Designing a minibinder for an HTH merR-type domain-containing protein

Our target is an HTH merR-type domain-containing protein from Desulfobacterales, possibly just one domain of it.

The target sequence is: MNIQDYSIGDTAKFSGASMKQIRNWEAKGYIPTADRVVSGDRSYRRFNLKQLELITSIKNLLDEGYTLPAAAEKAASEMR

The starting minibinder is: STIKEEVEEYARTARRVIDLILKRLVRKGAISEAEAERLRREFGSMLSDLEREGERAQAELEAAQ

Predicted structure:
């Protein structure tokens, strides 16, 4: 049973985070490096449901006033 | 892990994600609390149906073995 994969655009739409935020959080290590799928000469990020949960939780905590490092640690801790 | 176990974990995760999304939408004023509760119930029903389908699929697999 495979979990449905989401594009970065759909992940941003559902979570409320911008695509730039998601890329930044990945680059800083706050979220796992997303899998990549090659289509033609391009590579696209693919996210699973657990990654969407983490990203949405971080976004909600940022909206509540947490700093990014604190939001990321709190979100990850609550999912552990 | 079994088909049943995988579907149950998916549904559990999906419920958490849906709750997070709906809470954000209410906070933003995009939907009301009543609308969020209705959507939560509707998605919950769909996920329960999926779990039931997973149970049936697991039973069919076991009967074939």
């Amino acid at each position: 049973m495979n979990i449905q994969d989401y594009s970065i655009g759909d992940t941003a739409k559902f979570s409320g985070a911008s695509m730039k935020q998601i890329r930044n959080w990945e680059a800083k290590g706050y979220i796992p490096t997303a899998d990549r799928v090659v289509s033609g000469d391009r590579s696209y990020r693919r996210f699973n449901l657990k990654q969407l949960e983490l990203i949405t939780s971080i976004k909600n905590l940022l909206d509540e006033g947490y700093t990014l490092p604190a939001a990321a640690e709190k979100a990850a801790s609550e999912m552990r | 892990s079994t088909i049943k176990e995988e579907v149950e974990e998916y549904a559990r995760t999906a419920r958490r994600v849906i709750d997070l999304i709906l809470k954000r939408l209410v906070r933003k004023g995009a939907i009301s609390e009543a609308e969020a509760e209705r959507l939560r119930r509707e998605f919950g029903s769909m996920l329960s149906d999926l779990e039931r389908e997973g149970e049936r699929a697991q039973a069919e697999l076991e009967a074939a073995q």

All structures and outcomes here are computed rather than measured, with each effect judged by comparing predicted interfaces.

Our first trial makes three replacements in the binder's first helix: Glu9Asp, Arg16His and Leu20Ser. The predicted effect is strongly negative, so the starting design remains our baseline. In that design, Glu9 forms a salt bridge with target Lys50, and Arg16 forms one with target Glu53, despite lying near the like-charged Lys50. Leu20 rests against target Thr56 and Ser57, while its backbone hydrogen bonds to target Asn60. The variant cannot be placed reliably on the target. Shorter reach, lost charge and lost hydrophobic surface could all contribute.

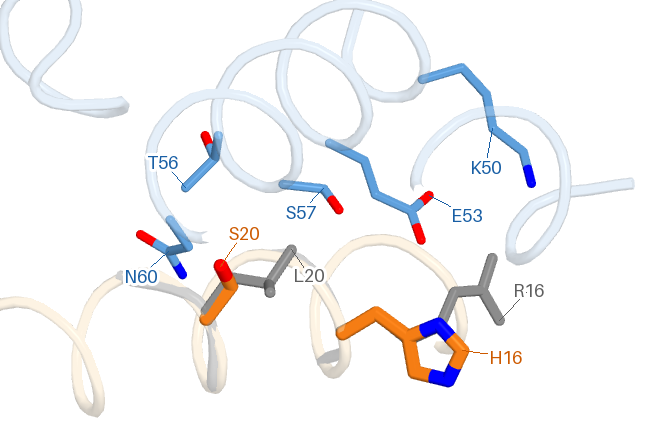
Arg16His and Leu20Ser are overlaid on the baseline pose near target Lys50, Glu53, Thr56, Ser57 and Asn60, with old side chains gray, new ones orange and target residues blue. Here and below, any dashes link polar atoms that lie close in one sampled model; only those that persist from model to model count as bonds in the text.

The second trial combines Leu20Gln, Ile21Phe and Arg27Tyr, and is predicted to weaken binding greatly. The binder's Ile21 normally lies against target Phe14, while Arg27 only grazes target Asn60, Asp63 and Glu64. We have no dependable placement for the variant, but a polar amide at 20 or a bulky ring at 21 could disturb the hydrophobic packing.

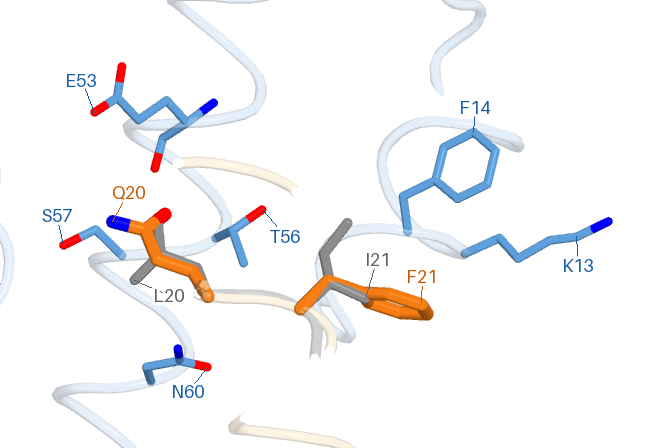
Leu20Gln and Ile21Phe are overlaid on the baseline pose near target Phe14, Thr56, Ser57 and Asn60.

In the third trial, Leu20Phe stands alone. Predicted binding is sharply reduced, and the binder no longer docks convincingly. Phenylalanine is hydrophobic too, so we can infer that the site against target Thr56 and Ser57 also cares about shape, and suits branched leucine better than a flat ring.

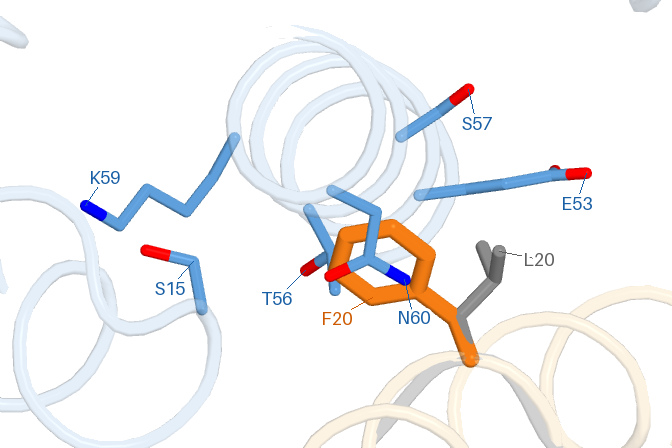
Leu20Phe is overlaid on the baseline pose beside target Thr56, Ser57 and Asn60.

The fourth trial brings Glu6Asp, Ile21Lys and Arg27Ile. This variant is predicted to bind much more weakly. The shorter Asp6 loses a hydrogen bond to the backbone of target Met1, and Ile27 has no lasting contact. Lys21 still leans on target Phe14 and adds a hydrogen bond to its backbone, and binder Val17 now reaches Phe14 too. Meanwhile, binder Arg24 gives up its packing on target Ser15 and Gly16 and settles against target Lys59. That pairing of positive charges may offset the gains, though we cannot single out a replacement.

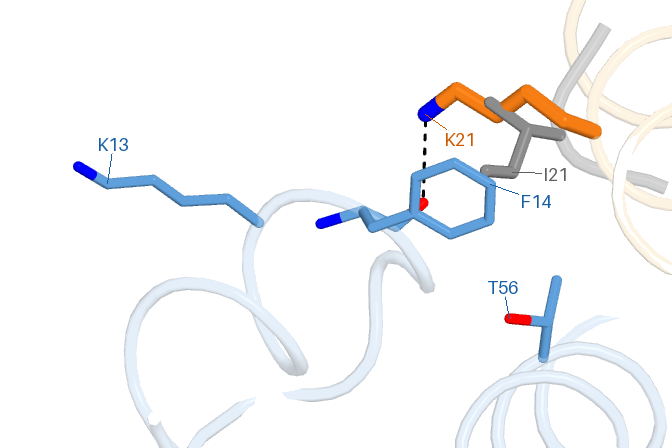
Ile21Lys is shown with target Lys13, Phe14 and Thr56.

The fifth trial tests Leu20His by itself, and it is predicted to impair binding severely. No trustworthy arrangement of the complex emerges. Histidine is both flat and polar, so it probably cannot reproduce leucine's fit against target Thr56 and Ser57.

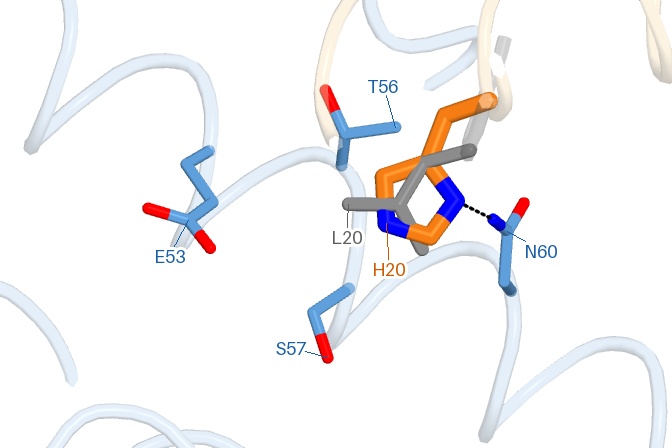
Leu20His is shown with target Glu53, Thr56, Ser57 and Asn60.

For the sixth trial we take Val7Leu, Leu20Thr and Arg24His. The predicted effect is a large loss of binding, with the docking left uncertain. In the baseline, Val7 touches target Met1, and Arg24 hydrogen bonds to the backbone of target Phe14 and Ser15. Threonine is branched but smaller and more polar than leucine, and histidine lacks arginine's reach, so either may be responsible, as may the extra bulk at 7.

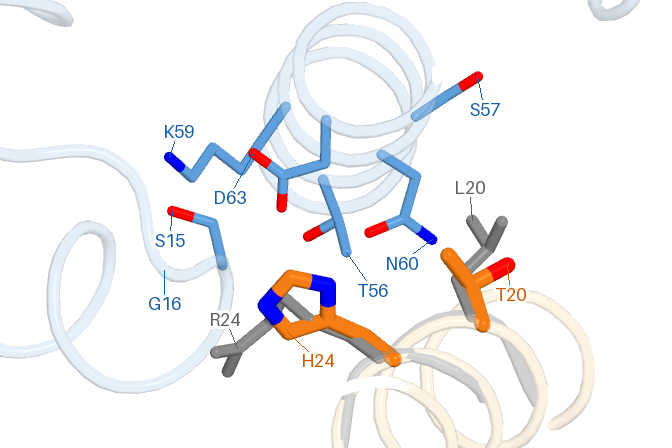
Arg24His and Leu20Thr are overlaid on the baseline pose near target Ser15, Gly16, Thr56 and Ser57.

The seventh trial is Arg24Tyr alone. Predicted binding falls steeply, and the binder finds no reliable position. Arginine has a long, flexible chain ending in several hydrogen bond donors, well suited to the backbone oxygens of target Phe14 and Ser15, where a helix gives way to a loop. A stiff ring with one hydroxyl probably cannot do that job.

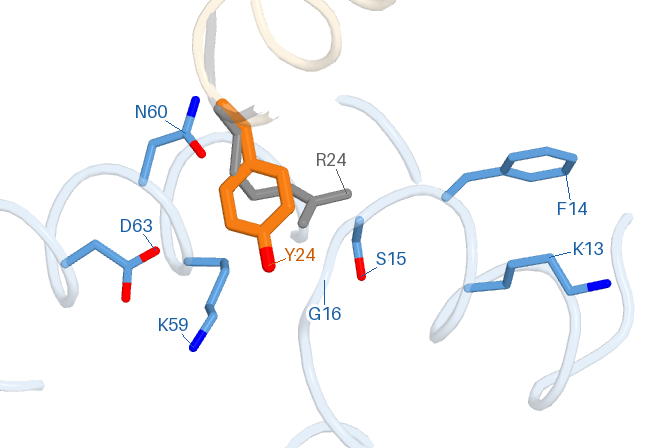
Arg24Tyr is overlaid on the baseline pose near target Phe14, Ser15, Gly16 and Lys59.

The eighth trial makes Leu61Tyr in the binder's second helix. It is predicted to strengthen binding, and this design becomes the baseline. Neither leucine nor tyrosine has a lasting contact with the target here, and binder Arg24 actually loses its packing on target Ser15. The contacts do not explain the gain, which might come through the binder's own fold.

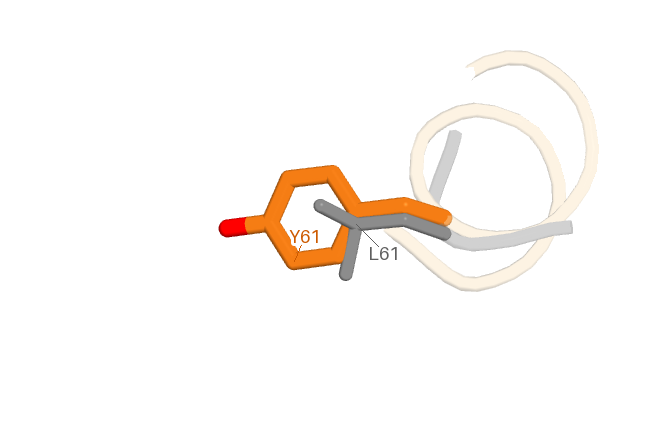
Leu61Tyr is shown, with no target residue close enough to draw.

With Tyr61 in place, the ninth trial introduces Leu20Met, Ile21Lys and Arg24Tyr. Predicted binding is greatly reduced, and the placement is unreliable. The variant exchanges the side chains that rest on target Thr56, Ser57 and Phe14, along with Arg24, which in this baseline only brushes the target. Since Arg24Tyr was already damaging alone, we learn little about whether methionine could stand in for leucine.

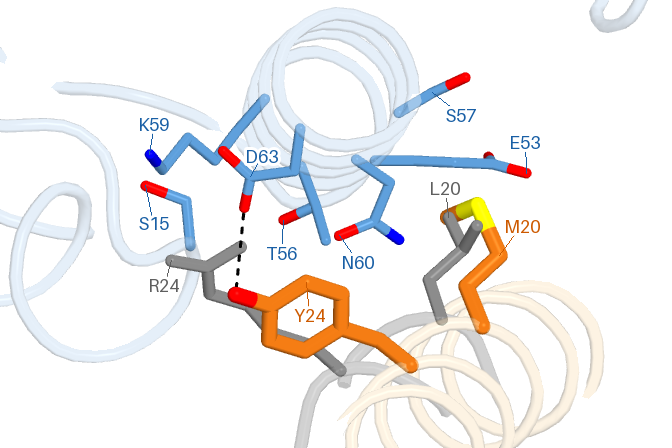
Leu20Met and Arg24Tyr are shown with target Ser15, Thr56, Ser57, Lys59 and Asn60.

The tenth trial changes the second helix with Ala34Glu, Ser45Arg and Glu60Ala. Predicted binding is essentially unchanged, so we keep the baseline. None of these positions engages the target before or after, which probably explains why they tolerate changes in charge. Binder Arg24 regains its packing on target Ser15, to no clear benefit.

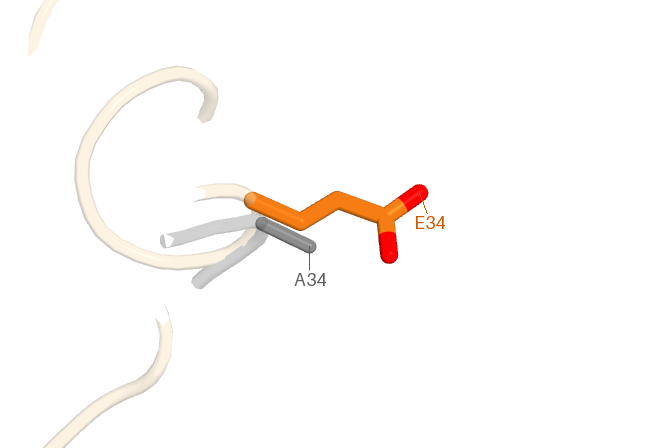
Ala34Glu is shown, with no target residue near enough to include.

In the eleventh trial, Arg41Gln leaves predicted binding about where it was, and we do not keep it. Neither side chain at this second-helix position holds on to the target. Again binder Arg24 recovers its packing on target Ser15, suggesting that this particular contact matters little.

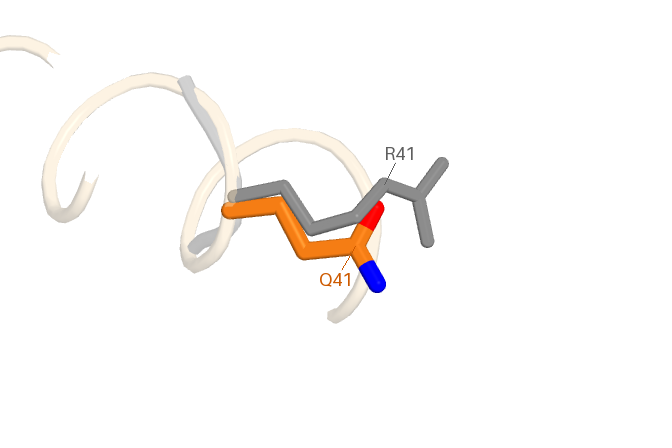
Arg41Gln is shown without target residues, as none lies close by.

The twelfth trial combines Asp19Ala, Leu25Asp and Phe43Gly. The design is predicted to bind more tightly, and all three replacements enter the baseline. None of them makes a lasting contact with the target, but binder Lys23 gains a salt bridge with target Glu64. Asp19 sits one helical turn from Lys23, so removing its charge might free the lysine to face the target. That is an inference, and the credit belongs to the set.

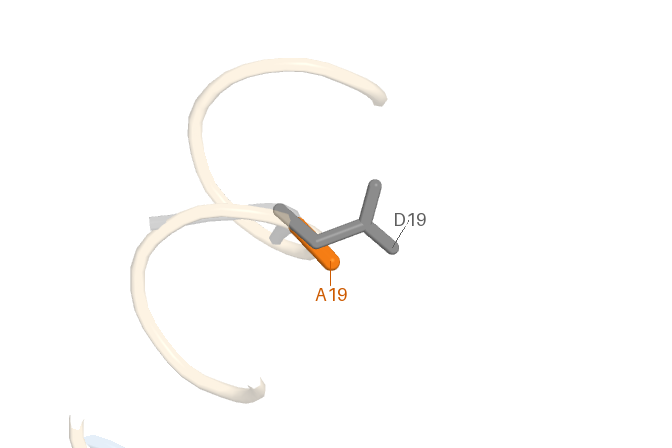
Asp19Ala is shown, with no target residue in drawing range.

The thirteenth trial, Ile3Leu, has no appreciable effect on predicted binding, and the baseline stands. We are swapping similar hydrophobic side chains near the start of the first helix, and neither stays in touch with the target.

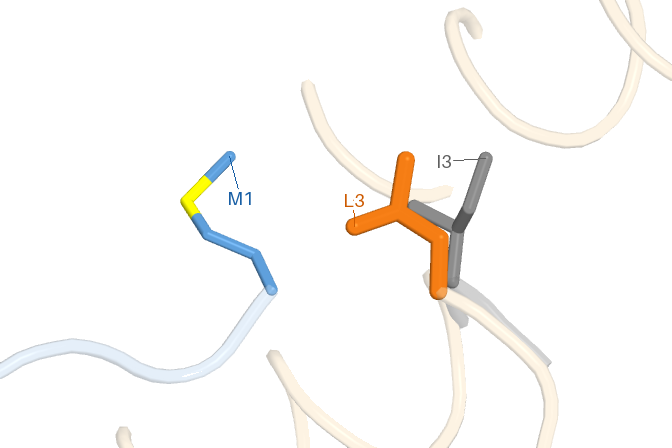
Ile3Leu is shown with target Met1.

The fourteenth trial makes Glu9Leu, Arg16Phe and Lys23Ala, which together are predicted to impair binding heavily. By now binder Glu9 only skims target Lys50, but Arg16 and Lys23 form salt bridges with target Glu53 and Glu64. Uncharged side chains cannot supply those pairings, a plausible reason why the variant has no convincing placement.

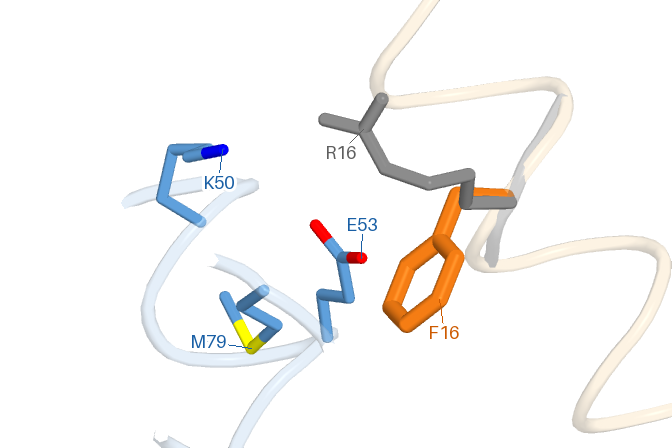
Arg16Phe is overlaid on the baseline pose near target Lys50, Glu53 and Met79.

With Glu9Lys, Ile21Leu and Arg24Gln in the fifteenth trial, the predicted effect is strongly negative, and the docking is again uncertain. Lys9 would bring positive charge near target Lys50, and leucine would present a different shape to target Phe14. In this baseline, Arg24 hydrogen bonds to the backbone of target Phe14 and Ser15. Glutamine can donate hydrogen bonds too, but it may be too short.

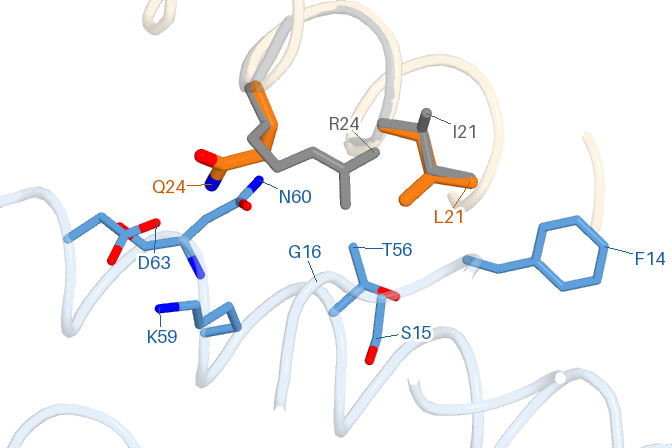
Arg24Gln and Ile21Leu are overlaid on the baseline pose near target Phe14, Ser15, Gly16 and Thr56.

The sixteenth trial tests Thr2Ser, Tyr10Phe and Gly43Phe. Predicted binding holds about level, so the baseline stays. Binder Tyr10 rests on target Met1 and Leu49, and Phe10 keeps Leu49 while trading Met1 for Gln4, so the hydroxyl seems dispensable. Positions 2 and 43 remain out of steady contact. Restoring Phe43 at no apparent cost also hints that Gly43 was not essential to the earlier gain.

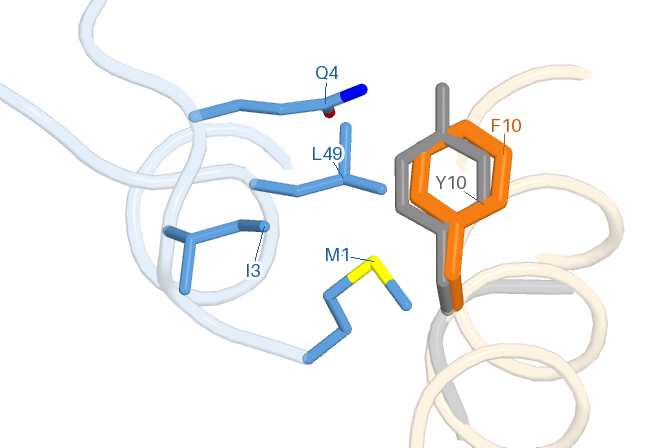
Tyr10Phe is shown with target Met1, Ile3, Gln4 and Leu49.

The seventeenth trial uses Glu9Val, Leu20Asp and Ile21Thr, and the variant is predicted to bind far more weakly. Binder Leu20 now lies against target Glu53 as well as Thr56 and Ser57, so aspartate would put one acid beside another. Threonine would offer less hydrophobic surface to target Phe14, while position 9 has little contact to lose. With no reliable structure for this complex, these remain possible explanations.

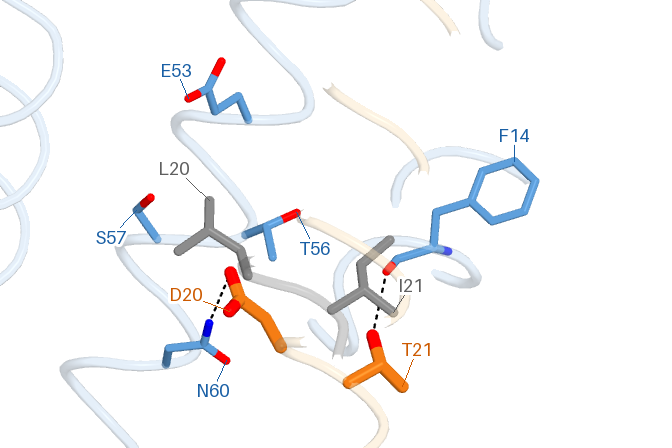
Leu20Asp and Ile21Thr are shown with target Phe14, Glu53, Thr56 and Ser57.

The eighteenth trial makes Arg16Gln, Arg24Val and Arg27His. Predicted binding drops sharply, and the binder cannot be docked with confidence. In the baseline, these arginines reach target Glu53, the backbone of Phe14 and Ser15, and, for Arg27, the backbone of Asp63 and the side of Glu64. All the new side chains are shorter and largely uncharged, so they probably cannot sustain those interactions.

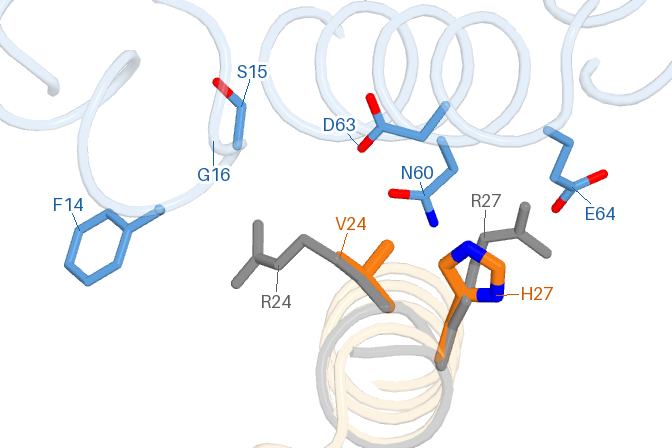
Arg24Val and Arg27His are overlaid on the baseline pose near target Phe14, Ser15, Asp63 and Glu64.

The best design overall comes from the twelfth trial and carries Asp19Ala, Leu25Asp, Phe43Gly and Leu61Tyr. It has a confidently modelled interface and is predicted to bind much more tightly than the start, although none of its replacements makes a lasting contact with the target.

Its sequence is: STIKEEVEEYARTARRVIALILKRDVRKGAISEAEAERLRREGGSMLSDLEREGERAQAEYEAAQ

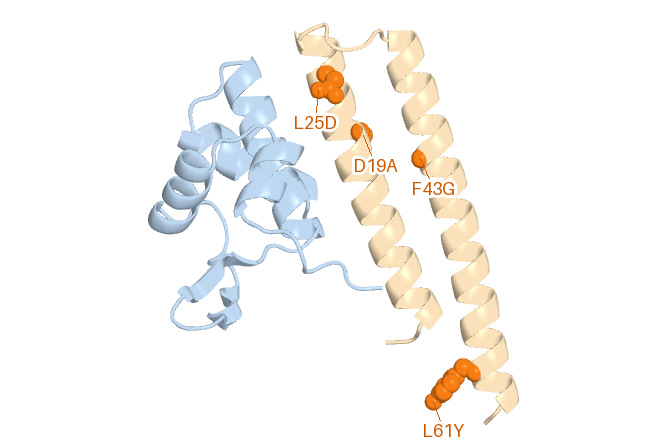
The whole final complex shows the target in pale blue and the binder in pale orange, with side chains that differ from the start as orange spheres.

So what does this target want? The predictions favor a helix with a largely hydrophobic contact stripe. On the binder, that means an aromatic ring at 10 against target Leu49, the small Thr13 and Val17 against the stretch from target Leu49 to Glu53, leucine at 20 against Thr56 and Ser57, and isoleucine at 21 against Phe14. Beside the stripe, they favor long, positive side chains: Arg16 for target Glu53, Lys23 for Glu64, Arg24 for the backbone of Phe14 and Ser15, and Arg27 for the backbone of Asp63.

The evidence is firmest for Leu20 and Arg24, where single replacements with rings are predicted to weaken binding greatly. The other contact positions were changed only in groups or, like 13 and 17, not at all. The predictions argue against rings or polar groups at 20, and against shortening or neutralizing the positive side chains that meet the target. They favor preserving that face and exploring the positions around and behind it.